Biochemist: The target is a PARP-type domain-containing protein from Sphingobacterium, possibly just one domain of it: MTQMLSSKTLTAKKSHRCDFCGMPIDIGEQYNRSFNVGDSAFTWKSHIHCDKIVEKIIDWDDLDDGGCSSDDFWTHVAVEWEKINNKSSTGQSYRQMLDEVRKHHNI

The starting binder is a nanobody, numbered sequentially rather than by an antibody scheme: EVQLQASGGGLVQAGGSLRLSCAASGRISGLYVLAWFRQAPGKEREFVTAILPLLAGTSYTDSVKGRFTISRDNAKNTVYLEMNSLKPEDTAVYYCATGRFTGDTTVLLPSDLDYWGQGTQVTVSS

Predicted starting complex, target first:
Amino acid sequence: MTQMLSSKTLTAKKSHRCDFCGMPIDIGEQYNRSFNVGDSAFTWKSHIHCDKIVEKIIDWDDLDDGGCSSDDFWTHVAVEWEKINNKSSTGQSYRQMLDEVRKHHNI
Amino acid sequence: EVQLQASGGGLVQAGGSLRLSCAASGRISGLYVLAWFRQAPGKEREFVTAILPLLAGTSYTDSVKGRFTISRDNAKNTVYLEMNSLKPEDTAVYYCATGRFTGDTTVLLPSDLDYWGQGTQVTVSS
């Protein structure tokens, strides 16, 4: 059985975790929920800002089979952070890198 | 701006095979759906298959499942539609399309996608 992706923007009624960055989606925050039912049903919840980062800095042809994972997200955030700051991301805080990439892109 | 170019159509006898190509130029976001649609004479454009974002894999309309395969070649920035066991009812103009989808995709509609290639004609003779 094959099912297409269902994607909606919702307001969180409880705390969720973003499947891109792993950080909380707080109660009252708008987020995107995508639902897929096929061989293995799953839900993908993401911050609006994380979706915008993917749209801004991650191209379709940069991804391996199966689309954009959390690992792909962080790899590209780190590369973008390094470009912005002209230095290695080794040892940098994930939250700080995400915040700085967001600020740079006005997201 | 992204441009799509579909090719590979032609005339084939029932039971035959064709491979369609959709070459992309420009930037396609990692959150985009990449899909094939078709339009038979006198009918509306209908969904055939898609590569879905967010690790969702691929989707096929029931009438082509098991006969058609969507795939991609990232080095060439190209999506393929491999069509096997073709039937006269597969006769249509085939279109590739892409876009960010934020609605319900249990029925993917042409209005859900922003960028479209020119169609390529597939004709299956009985």

What is the site like?

Structural biologist: It takes in the target's N-terminal stretch from M4 to T9, strands bearing S34, F42 and W44, the nearby F20, and a helix-and-loop region from D51 to C68 that mixes acidic and hydrophobic residues. All structures and binding changes here come from a prediction model, with nothing measured at the bench. Each round alters the template, the best design so far.

Biochemist: Round 1 is R27L, in CDR1. What does the arginine touch?

Structural biologist: The starting design has no reliable pose, so I can't assign it contacts. With leucine, predicted affinity decreases. The pose stays uncertain, leaving no structural explanation.

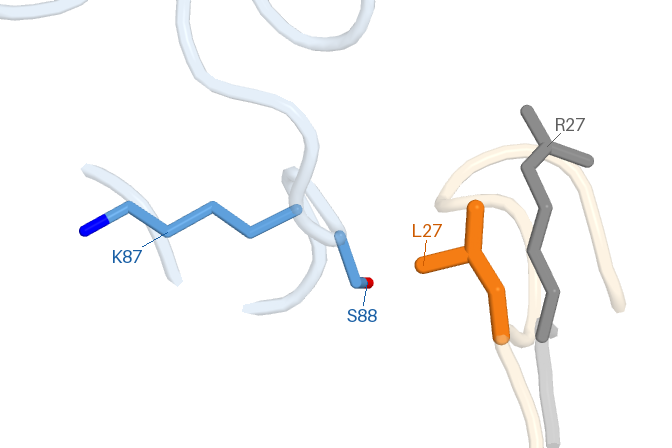
R27L near target K87 and S88, with the old binder laid onto the new pose; in close-ups the old side chain is gray, the new one orange and target residues blue. Only one of the repeated predictions is pictured each time, with dashes for its possible hydrogen bonds; a bond that most other predictions lack is treated as absent in the text.

Biochemist: And R100M, in CDR3?

Structural biologist: R100 has no known partner either. The variant is a poorer predicted binder. Methionine keeps a long side chain and drops the charge, but without a settled pose I can't say whether that matters.

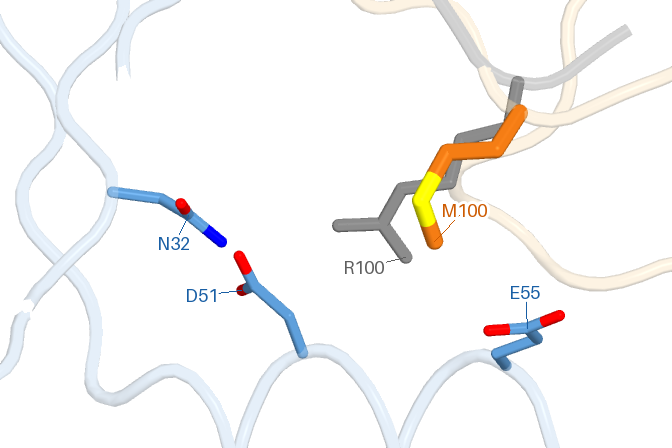
R100M with target N32, D51 and E55.

Biochemist: Round 3 pairs S29A in CDR1 with T58D in CDR2.

Structural biologist: Both remove a hydroxyl whose surroundings are unknown, and one adds a negative charge. The pair is predicted to bind worse. Placement remains doubtful, and the two effects can't be separated.

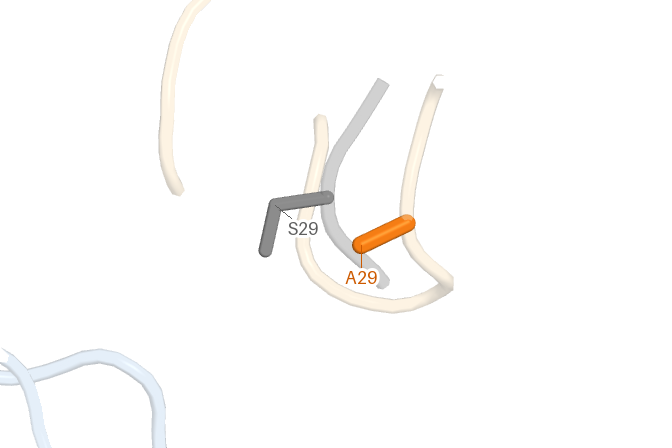
S29A, with the old binder laid onto the new pose and no target residue close enough to draw.

Biochemist: What about F101L, in CDR3?

Structural biologist: It swaps an aromatic ring with no assignable contacts for a smaller hydrophobic group. Predicted affinity is about the same, no pose emerges, and the template keeps F101.

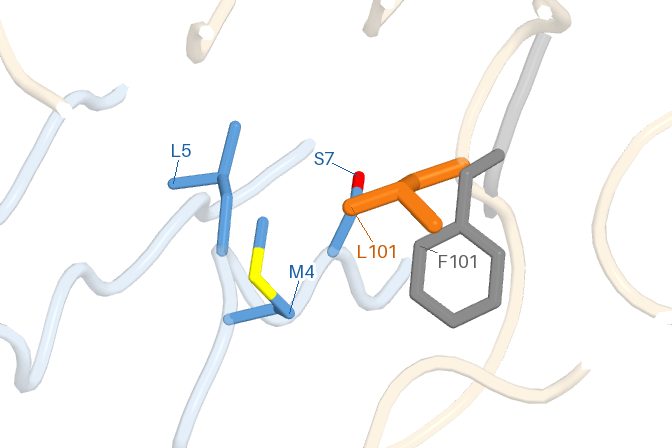
F101L with target M4, L5 and S7.

Biochemist: Two positions along, G103V?

Structural biologist: This puts a branched side chain on a glycine that can't be placed against the target. The design is less likely to bind, by the model, and the complex is still undefined.

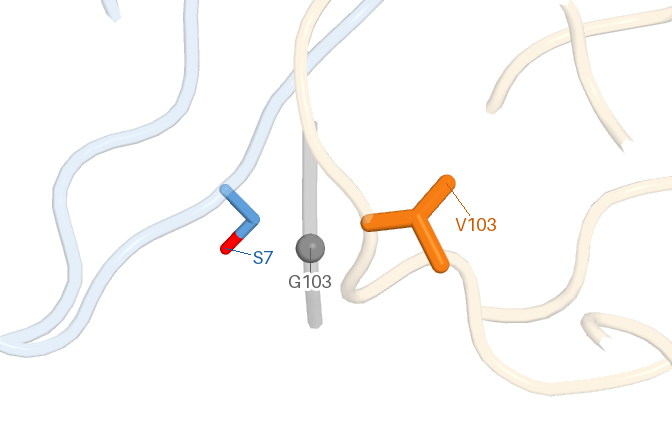
G103V with target S7.

Biochemist: And G103I?

Structural biologist: From the same unplaced glycine, predicted affinity again decreases, with no dependable pose. Valine and isoleucine both branch at the beta carbon, so perhaps the loop needs backbone angles they disfavor.

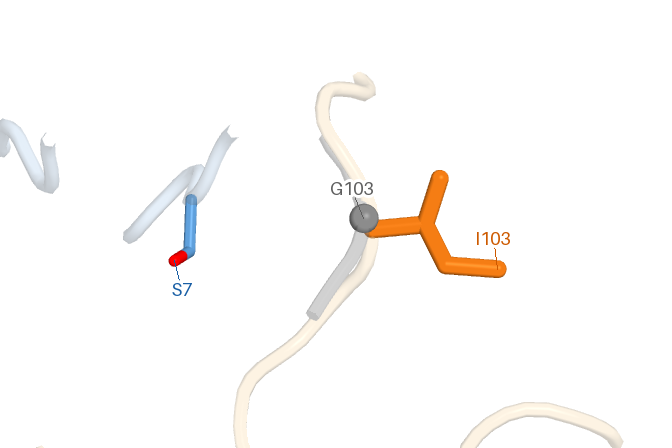
G103I with target S7.

Biochemist: Round 7 is T106V, also in CDR3.

Structural biologist: Valine keeps the threonine's shape and replaces its hydroxyl, whose partners are unknown, with a methyl. It is predicted to bind worse, and there are no trustworthy contacts to say why.

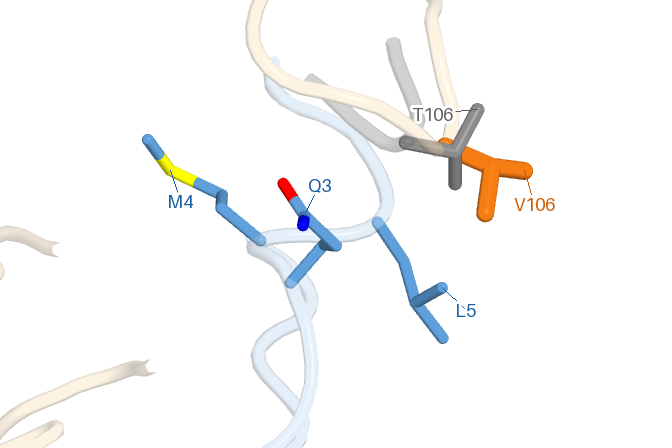
T106V with target Q3, M4 and L5.

Biochemist: How about a larger side chain there, T106L?

Structural biologist: Starting from that same threonine, this gives a poorer predicted binder, still without a clear pose. Both replacements lack the hydroxyl, which hints that polarity is useful here.

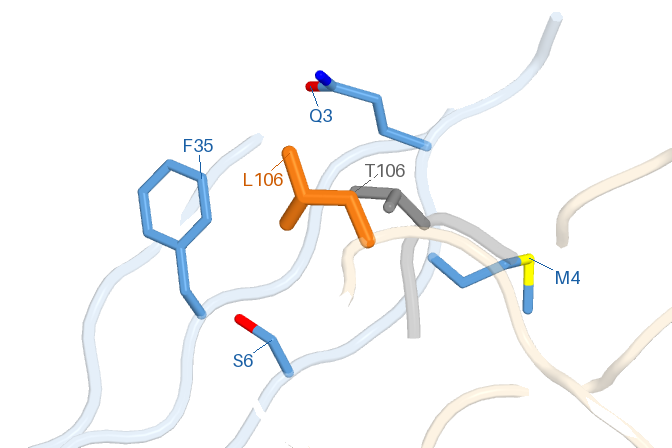
T106L with target Q3, M4, S6 and F35.

Biochemist: Back in CDR1, what does G30N do?

Structural biologist: It adds a polar amide to another glycine with no defined contacts. Predicted affinity decreases. The model still can't place the nanobody with confidence, so the cause is open.

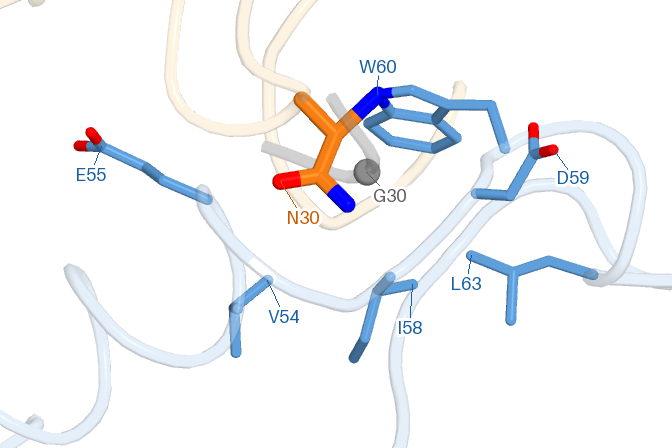
G30N with target V54, E55, I58, D59, W60 and L63.

Biochemist: Round 10 is F101S.

Structural biologist: The ring, still without known partners, gives way to a small polar group. By the model, this is less likely to bind, and the pose remains unresolved. Since leucine is tolerated, the position may prefer hydrophobic bulk.

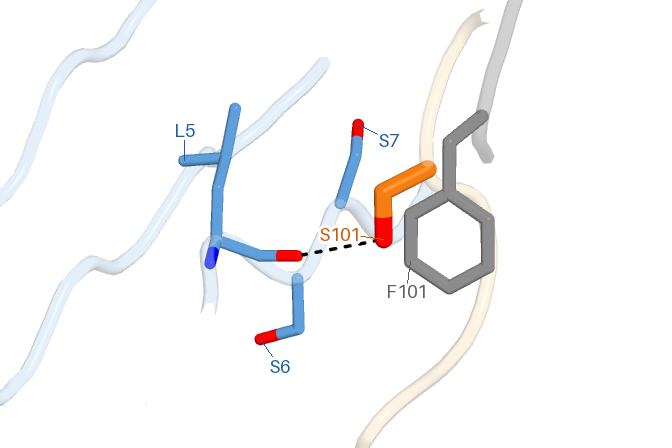
F101S with target L5, S6 and S7.

Biochemist: And G30A?

Structural biologist: That adds just a methyl to the unplaced glycine. Predicted affinity increases greatly, and a confident pose appears. A30 packs against target I58, and their backbones form a hydrogen bond. Glycine could make that bond too, so I infer that the methyl steadies the loop and fits a snug hydrophobic spot, where asparagine would be too large or too polar. G30A enters the template.

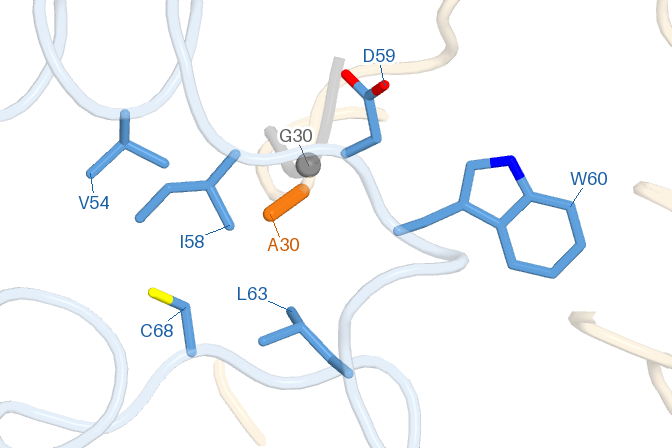
G30A with target V54, I58, D59, W60, L63 and C68.

Biochemist: On that template, what about T58H in CDR2?

Structural biologist: The binder's T58 hydrogen-bonds to target D39, including a link between their backbones. With histidine, the design is predicted to bind about as well. H58 only grazes target G38 and D39, so those hydrogen bonds seem dispensable. The template keeps threonine.

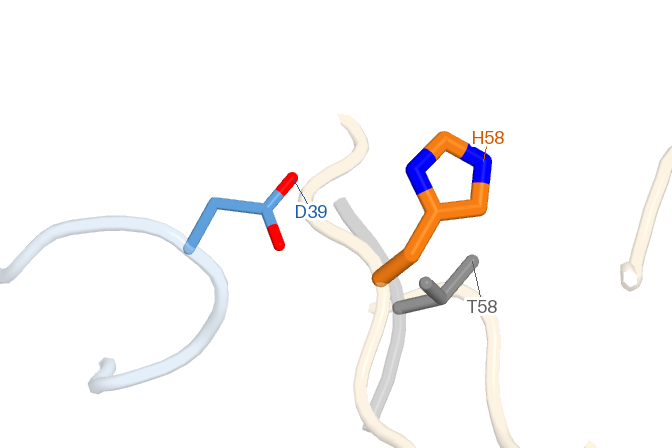
T58H with target D39.

Biochemist: Round 13 is L108N/D112N, both in CDR3.

Structural biologist: L108 rests against target L5, while D112 has no lasting contact. The double change is a better predicted binder and becomes the template. N108 lies against target M4, and N112 still has no steady partner. Elsewhere, the binder's P53 and A56 reach target L5, and framework R72 hydrogen-bonds to the backbone of target L63. The binder's L54 and L55 lose target F42, and R100 loses its salt bridge to target D51.

Biochemist: Which change is responsible?

Structural biologist: I can't separate them. The interface may settle more comfortably without L108, or removing a negative charge may help near an acidic site.

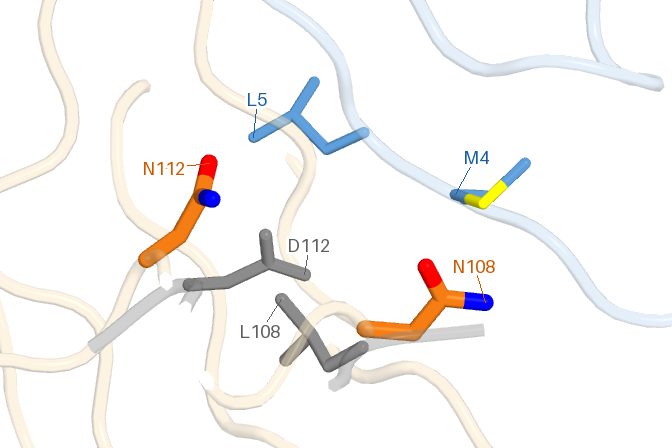
L108N/D112N with target M4 and L5.

Biochemist: Next is R27F/S29N, in CDR1. What do those residues touch in this pose?

Structural biologist: R27 packs against target D59, forms a salt bridge with it, and hydrogen-bonds to the backbone of target E55 and K56. S29 sits against E55. The pair is predicted to bind far worse. F27 packs against target I58 and D59 but makes none of arginine's polar bonds, while N29 stays on E55. New CDR3 contacts, from T102 to target D51 and E55 and from G103 to target S7, don't compensate. Losing arginine is a plausible cause, consistent with R27L, though S29N may contribute.

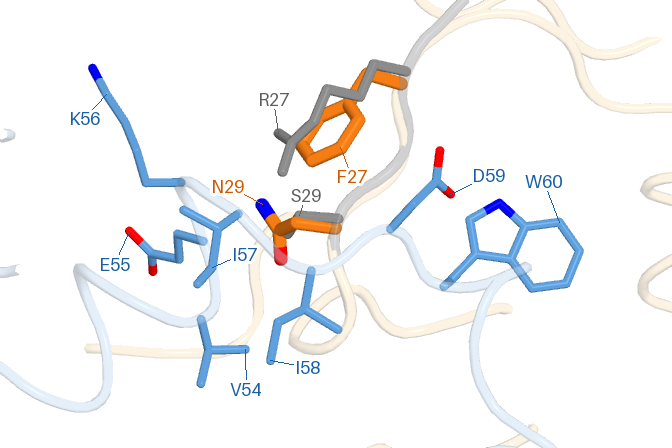
R27F/S29N with target V54, E55, K56, I57, I58, D59 and W60.

Biochemist: What about L34S, at the end of CDR1?

Structural biologist: The binder's L34 packs against target W60. With serine, predicted affinity decreases sharply and the model no longer finds a reliable pose. A small hydroxyl is probably a poor substitute for leucine against the indole ring. Leucine may also support the nanobody's own loop structure. The template keeps it.

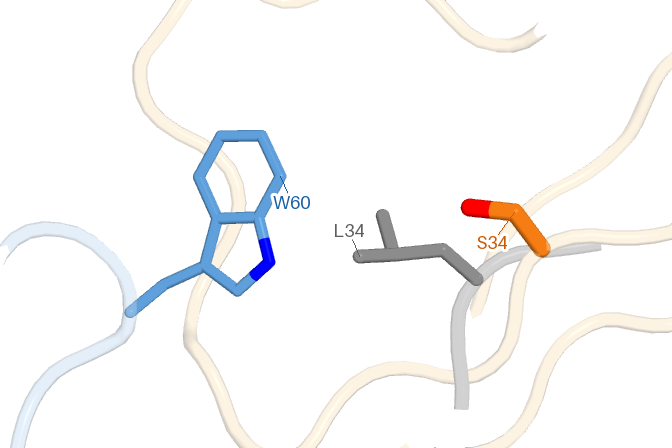
L34S with target W60.

Biochemist: Round 16 is N108H.

Structural biologist: N108 contacts target M4, and with histidine, predicted affinity is essentially unchanged. H108 keeps that contact, although R72 loses its hydrogen bond to target L63. There seems to be room for a ring but no benefit from it, so asparagine stays.

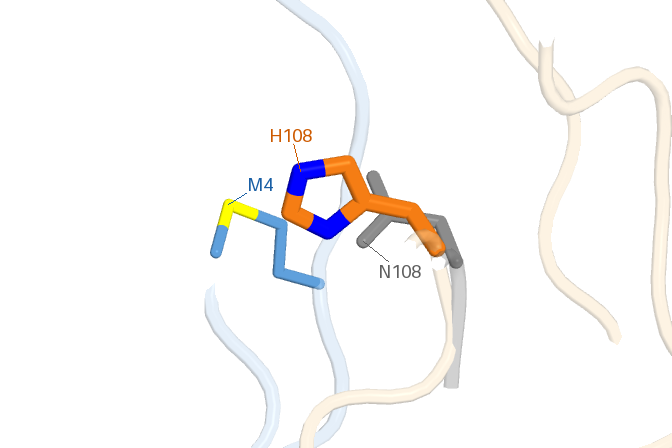
N108H with target M4.

Biochemist: And going smaller, N108S?

Structural biologist: Against the same asparagine on M4, serine is about as likely to bind, by the model. It only brushes M4, while the binder's L54 regains target F42. Three differently sized polar residues perform alike, which suggests that close packing here matters little. The template is unchanged.

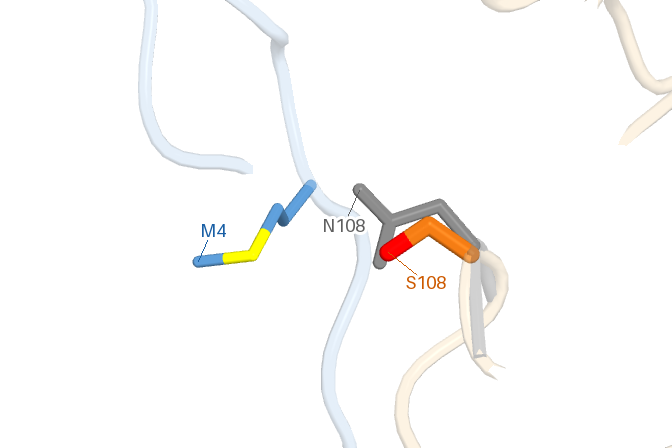
N108S with target M4.

Biochemist: What happens with I28L, in CDR1?

Structural biologist: I28 packs against target W60 and shares a backbone hydrogen bond with it. The leucine version is a much better predicted binder and becomes the template. L28 keeps both interactions, and the differences appear around it. A30 adds packing on target D59, and the backbone of Y32 hydrogen-bonds to W60. L31 moves from target D51 and V54 to E55, and P53 leaves target L5.

Biochemist: Why would an isomer matter so much?

Structural biologist: Its own contacts don't explain it. My inference is that moving the branch one carbon away from the backbone lets CDR1 fit more closely around W60.

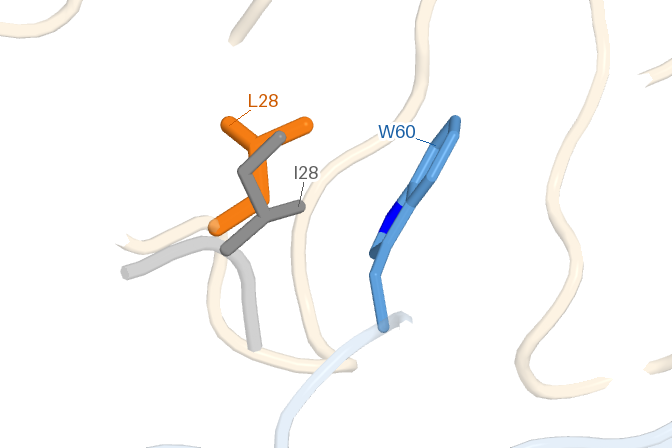
I28L with target W60.

Biochemist: And L55F, in CDR2?

Structural biologist: In this template, the binder's L55 lies against target F42 and W44. Phenylalanine leaves predicted affinity about level. It keeps both partners and also reaches target F20, so this aromatic patch appears to accept either hydrophobic residue without rewarding the extra contact. L55 stays.

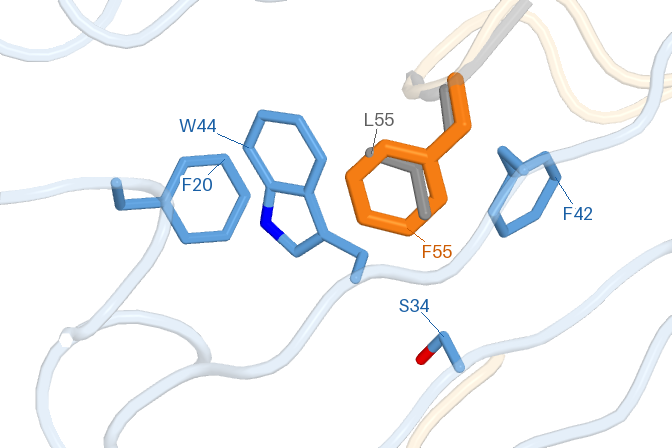
L55F with target F20, S34, F42 and W44.

Biochemist: Which design is best overall?

Structural biologist: The one from round 18, carrying I28L/G30A/L108N/D112N. It is predicted to bind far better than the start, with a confidently modelled interface: EVQLQASGGGLVQAGGSLRLSCAASGRLSALYVLAWFRQAPGKEREFVTAILPLLAGTSYTDSVKGRFTISRDNAKNTVYLEMNSLKPEDTAVYYCATGRFTGDTTVNLPSNLDYWGQGTQVTVSS

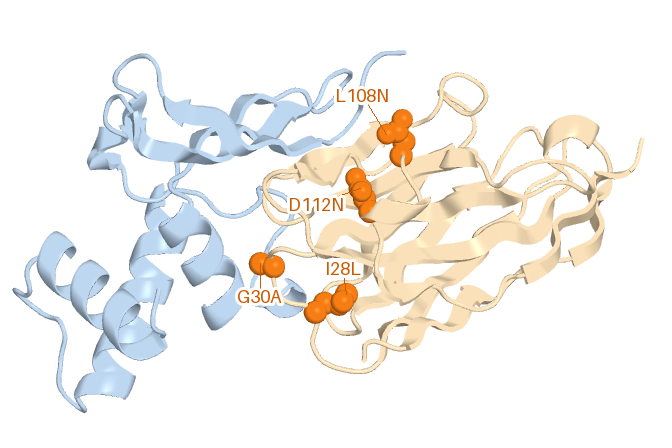
The final complex, with the target pale blue, the binder pale orange and side chains that differ from the start as orange spheres.

Biochemist: So what does this target want from a binder?

Structural biologist: Above all, the predictions favor a close hydrophobic fit around target I58 and W60. That means alanine at binder position 30 and leucines at 28 and 34, with the backbones of L28, A30 and Y32 supplying hydrogen bonds. The binder's P53 and framework R72 and V79 also pack against W60. Positive residues suit the acidic groups alongside, with R27 pairing with target D59 and R100 with target E55.

In CDR2, L54 meets target F20, V54 and L63, and either leucine or phenylalanine at 55 covers target F42 and W44. CDR3 runs along the target's N-terminal stretch, where D104 and T105 make backbone hydrogen bonds to S7, V107 makes one to L5, and F101 packs alongside. Most of these contacts are modelled without being tested by a change. Binder positions 58 and 108 look more flexible, with histidine tolerated at either and serine at 108.

Biochemist: And what should a designer avoid?

Structural biologist: The predictions argue most clearly against serine at binder position 34 and against R27F/S29N. They also disfavor asparagine at 30, leucine at 27, methionine at 100, serine at 101, valine or isoleucine at 103, valine or leucine at 106, and S29A/T58D, though those results come from designs without a reliable pose. Overall, they favor small adjustments of shape in CDR1 that preserve its arginine and its hydrophobic packing on target W60.